The binder, an antibody Fv, covers a largely helical surface of the phage gp6-like head-tail connector protein from Microbulbifer, where hydrophobic side chains lie among polar and charged ones. All structures and binding verdicts here are predictions, with no experiment behind them.

Target sequence: MIFDLALVKKQLIVDHSEEDEYIQSLCIAAEQAFNNYCSRTLFATDADLSGAPENAVLLTESIQLGAMVLVGSWYENREGGRKLPMPTRLLWDPYRWLNV

Starting binder: VH: EVQLVESGPALVKPTQTLTLTCSFSGFSLSTDDNGVSWIRQPPGKALEWLALILNVSSYDYITYSSSLKTRLTISKDTSKSQVVLTMTNMDPVDTATYYCARAVISEEVLQMLLGLWGRGTLVTVSS VL: QPVLTQPPSASGTPGQRVTISCSGSSSLFGRYYLSWYQQVPGTAPKLLIYGDSIRPSGVPDRFSGSKSATSASLAISGLQSEDEADYYCAAWDVGIVPSWVFGGGTKLTVL

Modelled complex:
Amino acid sequence: MIFDLALVKKQLIVDHSEEDEYIQSLCIAAEQAFNNYCSRTLFATDADLSGAPENAVLLTESIQLGAMVLVGSWYENREGGRKLPMPTRLLWDPYRWLNV
Amino acid sequence: EVQLVESGPALVKPTQTLTLTCSFSGFSLSTDDNGVSWIRQPPGKALEWLALILNVSSYDYITYSSSLKTRLTISKDTSKSQVVLTMTNMDPVDTATYYCARAVISEEVLQMLLGLWGRGTLVTVSS
Amino acid sequence: QPVLTQPPSASGTPGQRVTISCSGSSSLFGRYYLSWYQQVPGTAPKLLIYGDSIRPSGVPDRFSGSKSATSASLAISGLQSEDEADYYCAAWDVGIVPSWVFGGGTKLTVL
Repeated sequence: MIFDLALVKKQLIVDHSEEDEYIQSLCIAAEQAFNNYCSRTLFATDADLSGAPENAVLLTESIQLGAMVLVGSWYENREGGRKLPMPTRLLWDPYRWLNV
Repeated sequence: EVQLVESGPALVKPTQTLTLTCSFSGFSLSTDDNGVSWIRQPPGKALEWLALILNVSSYDYITYSSSLKTRLTISKDTSKSQVVLTMTNMDPVDTATYYCARAVISEEVLQMLLGLWGRGTLVTVSS
Repeated sequence: QPVLTQPPSASGTPGQRVTISCSGSSSLFGRYYLSWYQQVPGTAPKLLIYGDSIRPSGVPDRFSGSKSATSASLAISGLQSEDEADYYCAAWDVGIVPSWVFGGGTKLTVL
């Protein structure tokens, strides 16, 4: 899991562990959402990209903040739609893969 | 009609904590993609961004200038239509006019805008 | 940290066209929309241009903006004495750490 569960929980103001599996599933979905929106393959900040796909990108604070906004939106609106919040789109859009 | 007004002390001593309040009307921080940003301007110098608080559903997206983030805290008081900025360990170089501005993400172009600014409040840091 | 670089000053005479440049150091500069702010001395800044070239309601059409992958320009045609002000380009930069970035400002003098 690329996004940090403890950091996401702090942002959500969640101080218990009863929903950790659910929040982890949202973080994994957010990684998939980034890769789909940007046509990228996201890697951890310290990853070695030798042999990585051409569309590889390392995690930045901007990518992580966009994911935290998305997870927060899903956590607060569990039965709502899954469209990307505008702040998430603002932070992620410059990373879109444009070589296709 | 959208309005923003900054308030706080005109004079602060070095090492003290500055607290500024942005009182606004004509919009709500409960509306998605609306927020308040703080910007400062030292006398005769360029604009410098400080902080943003932005509503995303019921969640507050908060971000700070990287060079100042350890000294800054931004919060909202929804019952009073106010945003509060706290800046610790003030120094004479922090003397500036402090502005709050309405931050909006434009749907027409995917861009964050500082569409309307308050008149500013001058804060002098002097012993 | 990304930098937006502007000339510190510009000048023109009434009726002329003046341009103010803004160049970005970020490799993502071509991916951002740029905004311009006008600050008349003693007043708060005012949004002048957004989306690189779009004027908000109430801004005269003699103000125009353009942008390329590495630089941007604000143009003022039919220069008037009330155009004497400081002009700032700005972007919400999403490089490593997201932040508003302002240029250093350009002081426009109308001679």

Numbering is sequential along each chain. Binder residues are marked HC (heavy chain) or LC (light chain), and unmarked residues are the target's. The baseline is the best design so far.

## Variant 1

Q: How does HC p.Glu107Ile/LC p.Tyr32Phe alter the way the binder recognises the target?

A: Predicted recognition worsens. In CDR-H3, glutamate rests against Met86, whereas isoleucine finds no lasting contact, perhaps for lack of reach. LC position 32 has no stable contact before or after. LC Arg31 also nears the like-charged Arg40. The starting design remains the baseline.

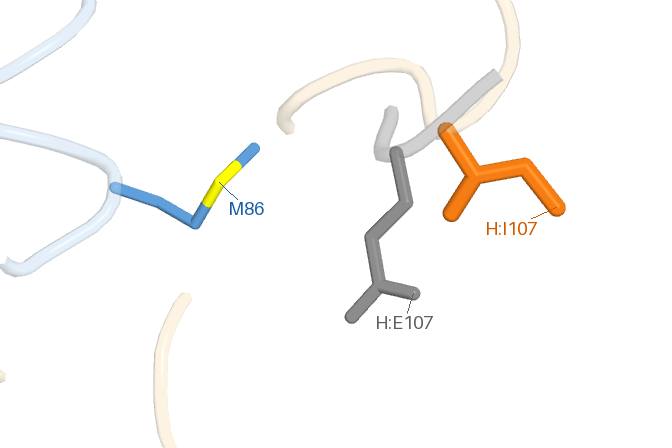
HC p.Glu107Ile beside Met86, with the old side chain gray, the new one orange and target residues blue. These views use one predicted model apiece and draw its polar contacts as dashes; only those that persist from model to model count as bonds in the text.

## Variant 2

Q: Give a verdict on HC p.Ser58Asp/p.Ile105Lys: tighter, looser, or same binding?

A: Looser, by prediction, with no reliable docking. HC Ser58 in CDR-H2 grazes Glu76, which might repel aspartate. HC Ile105 in CDR-H3 covers Met86 and Pro87, an unpromising place for lysine's charge. Neither mutation is kept.

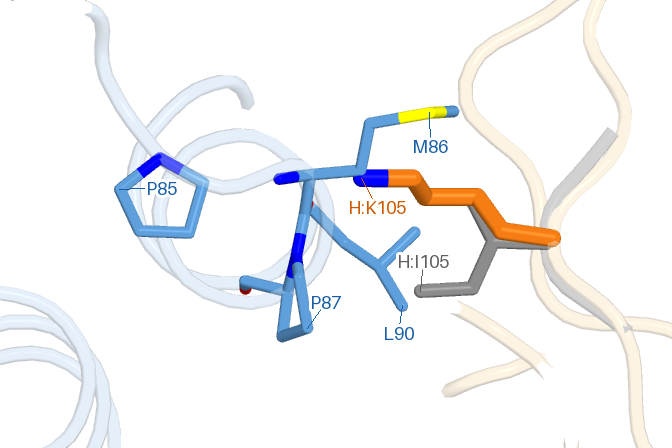
HC p.Ile105Lys, overlaid on the baseline pose, with Met86, Pro87 and Leu90.

## Variant 3

Q: Will HC p.Ser57Arg/p.Tyr61Val/LC p.Pro98Gln let the binder engage the target more strongly?

A: No, less strongly in the model. HC Arg57 only brushes Ser73 and Glu76, and HC position 61 trades Val69 for Leu65. In CDR-L3, LC Gln98 hydrogen-bonds to Ser62 but loses proline's contact with Leu65, while LC Ile96 loses its backbone bond to Ser62. Removing proline may loosen this loop. The baseline stands.

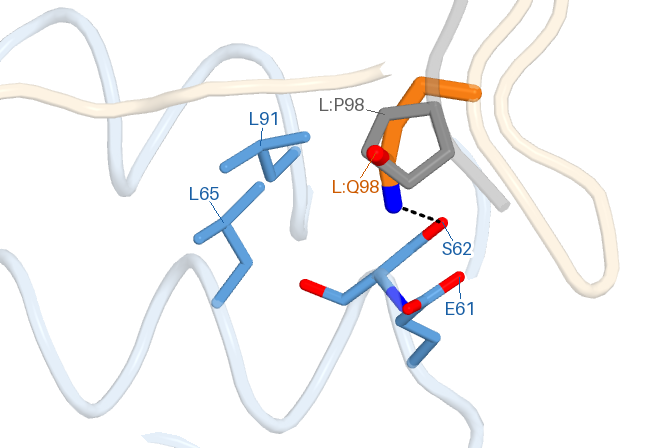
LC p.Pro98Gln with Ser62, Leu65 and Leu91.

## Variant 4

Q: How does HC p.Asp33Ile/p.Tyr61Phe/p.Leu110Tyr change recognition?

A: Modelled recognition worsens. HC Ile33 in CDR-H1 gives up aspartate's contact with Met86, and HC Phe61 moves from Val69 to Leu65 and Leu91. In CDR-H3, HC Tyr110 hydrogen-bonds to Arg89 but loses leucine's packing against Leu90 and Asp93. The new contacts apparently fail to repay the losses, and the baseline holds.

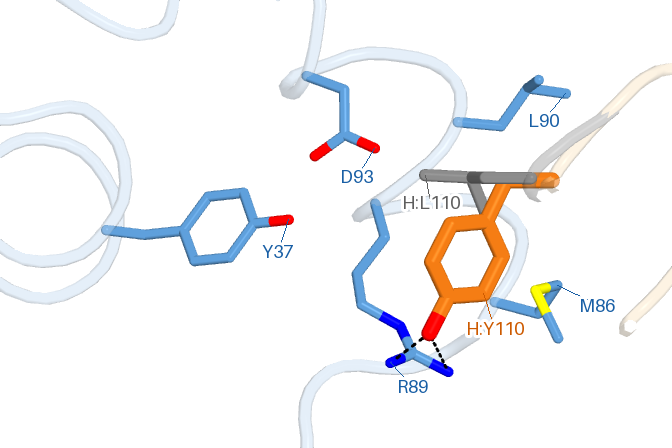
HC p.Leu110Tyr with Met86, Arg89, Leu90 and Asp93.

## Variant 5

Q: Tighter, looser, or same binding with LC p.Arg31Val/p.Trp92Met?

A: Looser, as computed, and the binder's placement is uncertain. In the baseline, LC Arg31 of CDR-L1 hydrogen-bonds to the backbone of Pro94 and Arg96, which valine's side chain cannot do. Methionine lacks the broad ring that LC Trp92 lays against Leu90. Either loss could matter, and both mutations are dropped.

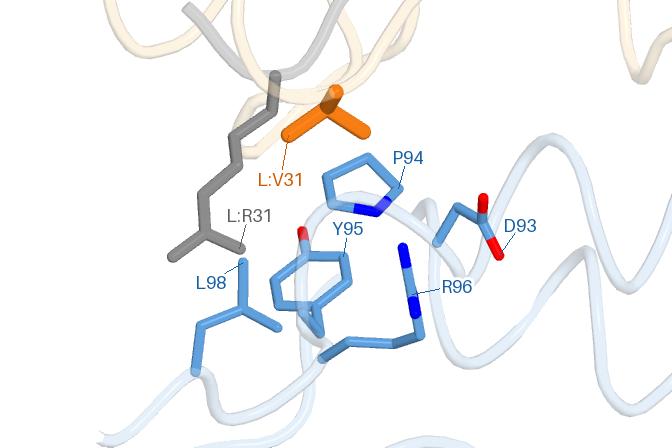
LC p.Arg31Val with Pro94, Arg96 and Leu98.

## Variant 6

Q: Will HC p.Leu110Gln/LC p.Gly95Phe strengthen engagement?

A: No, predicted engagement is about as strong. HC Gln110 keeps only Met86 among leucine's partners. LC Phe95 exchanges glycine's backbone bonds to Ser62 and Tyr95 for packing against Pro94 and Tyr95, while HC Tyr59 switches from Gln11 to Glu76. Gains may offset losses, and the baseline is unchanged.

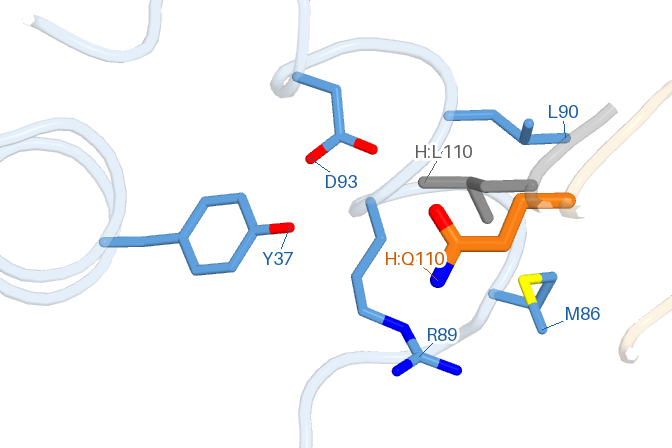
HC p.Leu110Gln with Met86, Arg89, Leu90 and Asp93.

## Variant 7

Q: How does HC p.Ser106Val/LC p.Arg31Lys/p.Val94Trp alter recognition?

A: Predicted recognition worsens sharply, leaving no dependable pose. HC Ser106 only skims Met86, and lysine preserves the charge of LC Arg31. LC Val94, however, nestles against Leu91 and Pro94 while its backbone bonds to Ser62 and Tyr95. Tryptophan might crowd that spot, though its effect is not isolated. Nothing carries forward.

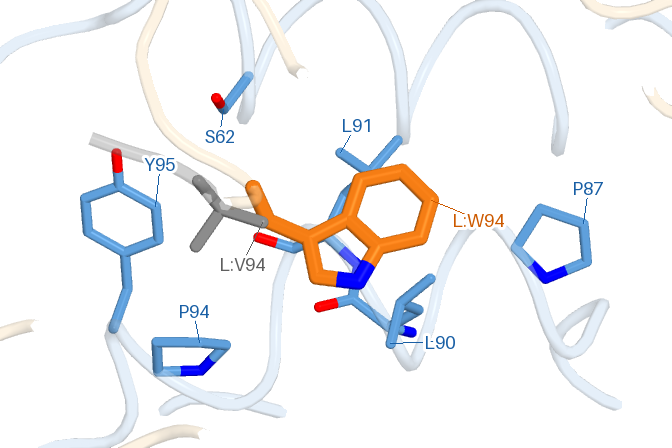
LC p.Val94Trp, overlaid on the baseline pose, with Ser62, Leu91, Pro94 and Tyr95.

## Variant 8

Q: Give a verdict on HC p.Ser58Pro/p.Tyr59Lys: tighter, looser, or the same?

A: Looser, the model suggests. HC Pro58 settles against Gly72 and Glu76, where serine hardly touched. HC Lys59 contacts Gln11 and Ile13, bonding to Gln11 through its backbone, but HC Tyr61 loses Val69. The missing aromatic ring may outweigh the added packing. The baseline stays.

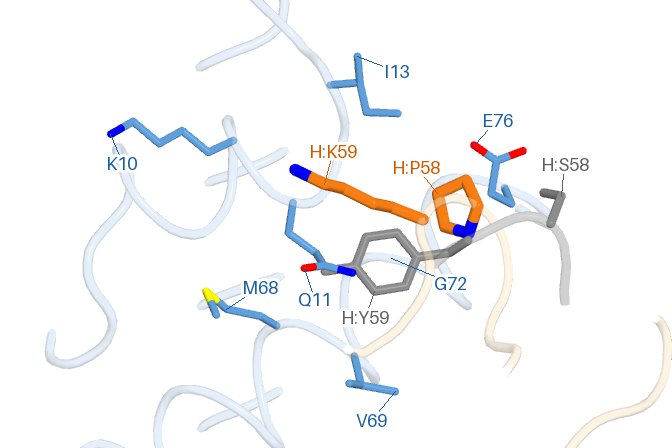
HC p.Ser58Pro/p.Tyr59Lys with Gln11, Ile13, Gly72 and Glu76.

## Variant 9

Q: Will HC p.Asp60Asn/p.Ile105Thr/LC p.Arg31Tyr make the binder engage more strongly?

A: No, far less strongly by prediction, with no trustworthy arrangement. HC Asp60 has only a marginal contact with Gln11. Threonine offers Met86 and Pro87 less hydrocarbon than HC Ile105, and tyrosine may not reproduce the bonds from LC Arg31 to the target backbone. All are discarded.

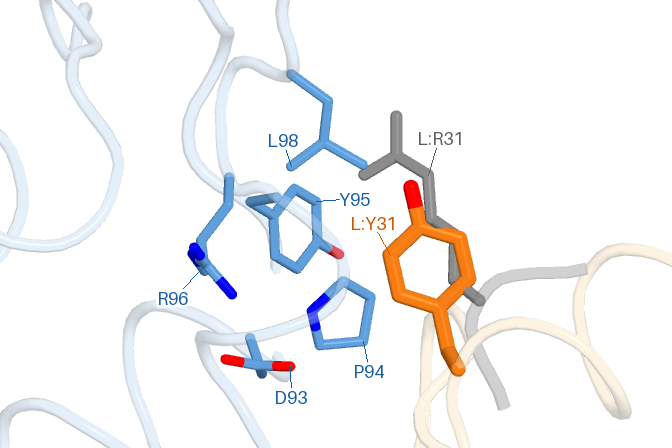
LC p.Arg31Tyr with Pro94, Arg96 and Leu98.

## Variant 10

Q: What does HC p.Ile105Leu/p.Leu110Arg/p.Met112Tyr do to recognition?

A: Computed recognition worsens greatly, and docking becomes unreliable. The original CDR-H3 residues together cover Met86, Pro87 and Leu90. The mutations change their branching and bulk and may bring a positive charge near Arg89, any of which could spoil the fit. The baseline is retained.

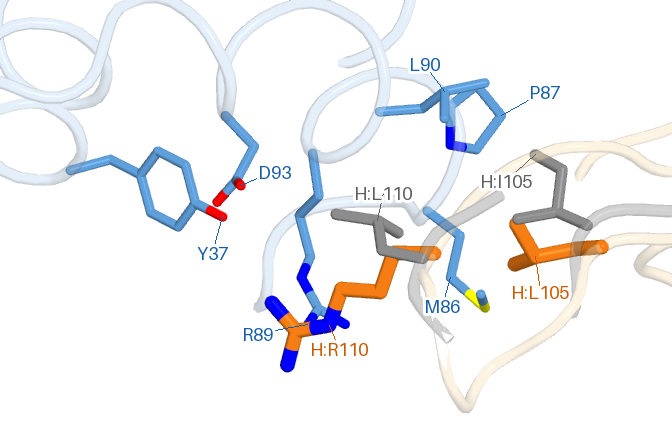
HC p.Ile105Leu/p.Leu110Arg, overlaid on the baseline pose, with Met86, Pro87, Arg89 and Leu90.

## Variant 11

Q: Tighter, looser, or same binding with HC p.Ser57Glu/p.Tyr59Gly/LC p.Pro98Lys?

A: Much looser in the prediction, without a settled pose. Glutamate adds charge where HC Ser57 grazes Ser73, and glycine removes the HC Tyr59 side chain that meets Gln11. Lysine probably suits Leu65 and Leu91 less well than the compact, nonpolar LC Pro98. None is adopted.

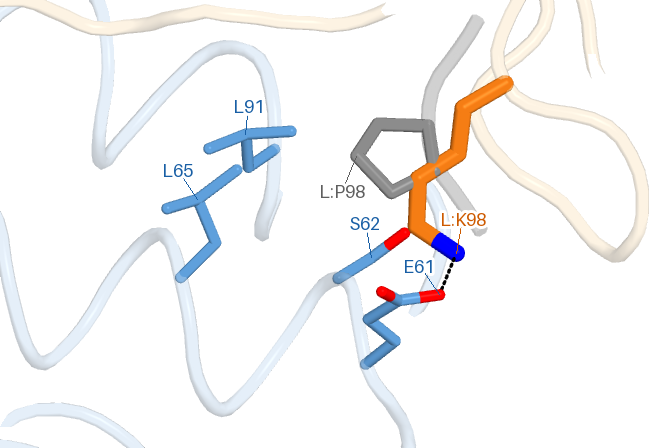
LC p.Pro98Lys with Ser62, Leu65 and Leu91.

## Variant 12

Q: Will HC p.Leu54Phe/p.Ser58Trp/p.Gln111Phe give stronger engagement?

A: No, modelled engagement is far weaker, with no convincing placement. HC Leu54 lies against Pro87, while HC Ser58 and HC Gln111 just reach Glu76 and Leu90, respectively. Large rings may not fit these spaces, although no particular clash is established. The baseline holds.

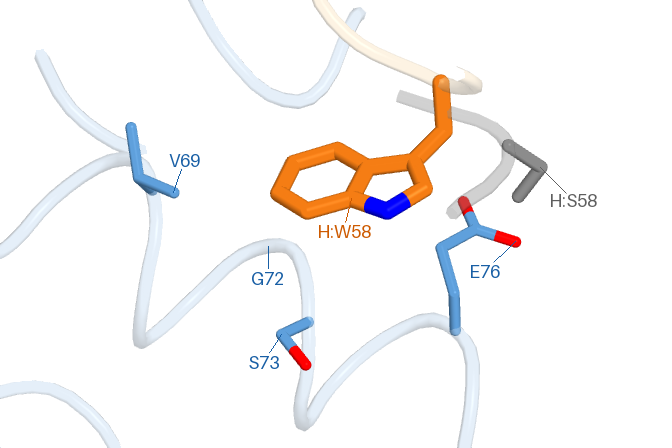
HC p.Ser58Trp with Gly72, Ser73 and Glu76.

## Variant 13

Q: How does HC p.Leu110Ser/LC p.Pro98Gly alter recognition?

A: Predicted recognition worsens markedly, and the pose is in doubt. Serine is probably too short to span Met86, Arg89, Leu90 and Asp93 as HC Leu110 does. Glycine removes both the rigidity of LC Pro98 and the ring that meets Leu65 and Leu91. Neither mutation is kept.

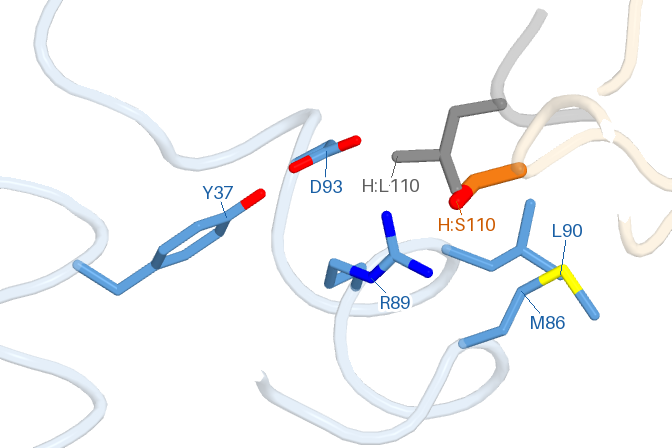
HC p.Leu110Ser with Met86, Arg89, Leu90 and Asp93.

## Variant 14

Q: Give a verdict on HC p.Val56Thr/LC p.Val94Thr/p.Ile96Glu: tighter, looser, or the same?

A: About the same, as computed. HC Thr56 keeps Val69 but loses Pro85 and Pro87, and LC Thr94 keeps Leu91 but loses Pro94. LC positions 94 and 96 retain their backbone bonds to Glu61, Ser62 and Tyr95 between them. Those bonds, and threonine's valine-like shape, may explain the tolerance. The baseline stays.

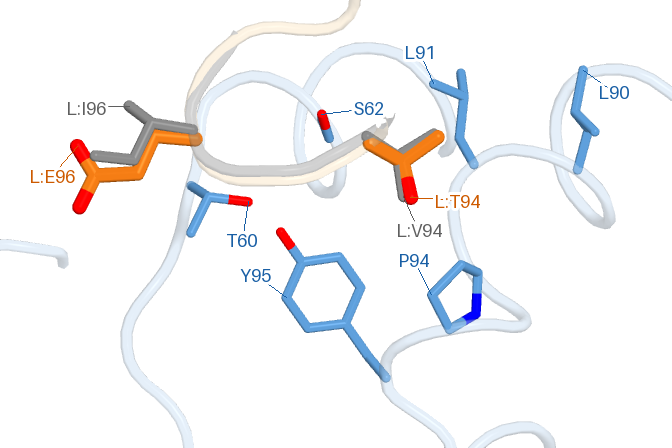
LC p.Val94Thr/p.Ile96Glu with Ser62, Leu91, Pro94 and Tyr95.

## Variant 15

Q: Will HC p.Leu54Lys/LC p.Pro98Thr let the binder engage more strongly?

A: No, less strongly in the model, which cannot place the binder securely. Lysine brings charge to where HC Leu54 meets the nonpolar Pro87. Threonine lacks the backbone constraint of LC Pro98, which may shape CDR-L3 against Ser62 and Leu91. Both are dropped.

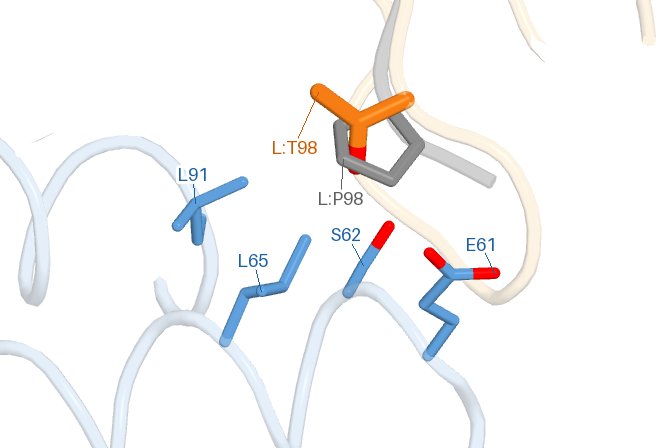
LC p.Pro98Thr, overlaid on the baseline pose, with Ser62, Leu65 and Leu91.

## Variant 16

Q: How does HC p.Ser57Gly/p.Ser58Pro/LC p.Gly95Leu change recognition?

A: Predicted recognition improves. HC Gly57 gives up a faint contact with Ser73, HC Pro58 packs against Glu76, and HC Tyr59 moves its hydrogen bond from Gln11 to Glu76. LC Leu95 only brushes Tyr95, losing glycine's backbone bonds, and LC Arg31 loosens its hold.

The glycine-proline pair may favor a turn that presents HC Tyr59 to Glu76. However, variant 6 makes that bond without a gain, and variant 8 loses ground with the same proline, so no single feature earns the credit. This variant becomes the baseline.

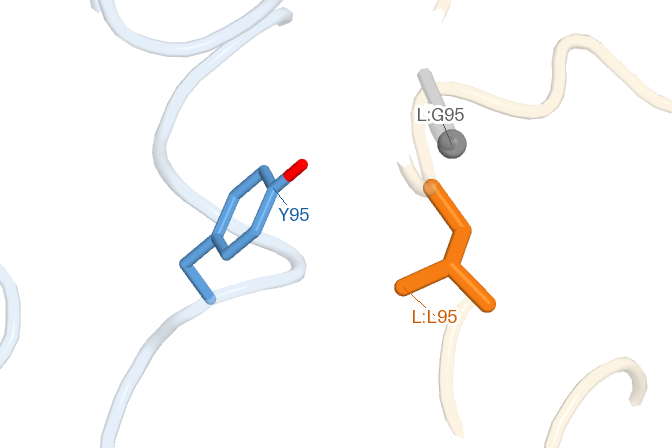
LC p.Gly95Leu beside Tyr95.

## Variant 17

Q: Tighter, looser, or same binding with HC p.Glu107Leu/LC p.Val97His/p.Pro98Leu?

A: Much looser, by prediction, with no reliable docking. The replaced residues touch Met86 (HC Glu107), Glu61 (LC Val97), and Ser62 and Leu91 (LC Pro98). Leucine keeps LC position 98 nonpolar, hinting that proline's shape matters, although the other mutations could be responsible. Variant 16 remains the baseline.

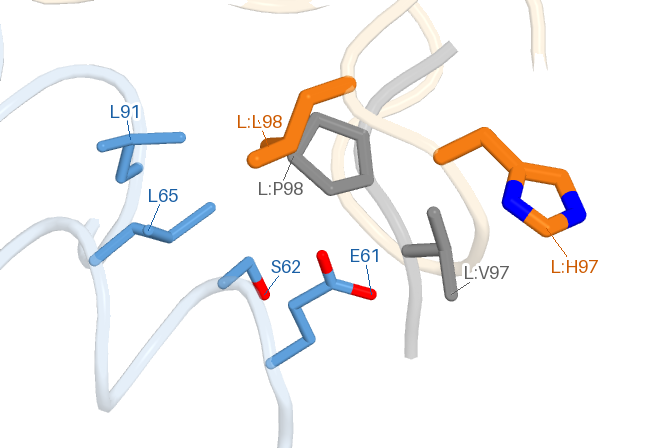
LC p.Val97His/p.Pro98Leu with Glu61, Ser62 and Leu91.

## Variant 18

Q: Will LC p.Arg31Lys/p.Ile96Gly let the binder engage the target more strongly?

A: Yes, more strongly in the model. Where arginine now only skims Pro94, LC Lys31 packs against it and hydrogen-bonds to its backbone. LC Gly96 loses the bond to Glu61 but keeps those to Ser62 and Tyr95. LC Leu95 gains contact with Pro94, and LC Pro98 with Glu61, so glycine may let the loop settle closer. The two effects cannot be separated, and both mutations are kept.

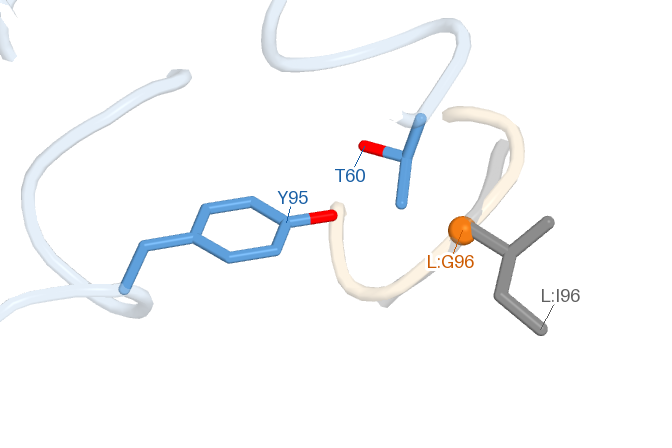
LC p.Ile96Gly with Thr60 and Tyr95.

## What the target wants

Variant 18 is the best design overall, with a confidently modelled interface and a predicted fit far better than the starting design's. It carries HC p.Ser57Gly/p.Ser58Pro/LC p.Arg31Lys/p.Gly95Leu/p.Ile96Gly.

Final binder: VH: EVQLVESGPALVKPTQTLTLTCSFSGFSLSTDDNGVSWIRQPPGKALEWLALILNVGPYDYITYSSSLKTRLTISKDTSKSQVVLTMTNMDPVDTATYYCARAVISEEVLQMLLGLWGRGTLVTVSS VL: QPVLTQPPSASGTPGQRVTISCSGSSSLFGKYYLSWYQQVPGTAPKLLIYGDSIRPSGVPDRFSGSKSATSASLAISGLQSEDEADYYCAAWDVLGVPSWVFGGGTKLTVL

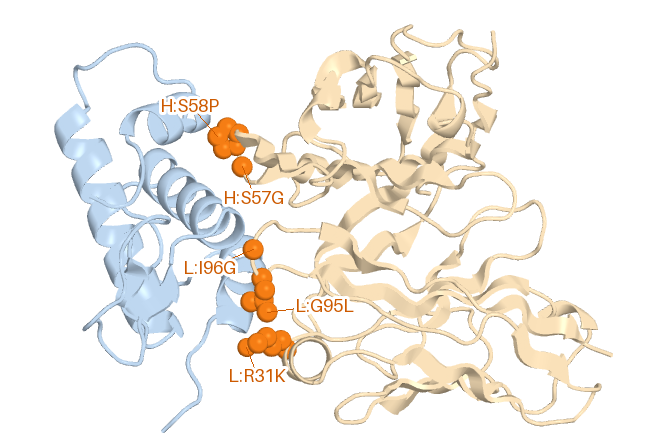
The whole final complex, target pale blue and binder pale orange, with side chains that differ from the start as orange spheres.

The predictions favor hydrophobic cover for Met86, Pro87 and Leu90, supplied by HC Leu54, Val56, Ile105, Leu110 and Met112 and by LC Trp92. HC Glu107 also rests on Met86.

Around Ser62, Leu91, Pro94 and Tyr95, they favor a close-fitting CDR-L3 that bonds through its backbone, with a small branched residue at LC 94, leucine at LC 95, glycine at LC 96 and proline at LC 98. Nearby, LC Lys31 offers a long hydrogen-bond donor to the Pro94 backbone.

In CDR-H2, the favored design has HC Gly57 and HC Pro58 leading into HC Tyr59, which bonds to Glu76, while HC Tyr61 lies against Leu65, Met68 and Val69. Framework HC Lys69 adds a salt bridge to Glu61.

The predictions discourage replacing LC Pro98 or HC Ile105, adding charge against the hydrophobic patch, and crowding close contacts with large rings. Because every variant combines mutations, these preferences are inferences from the overall pattern.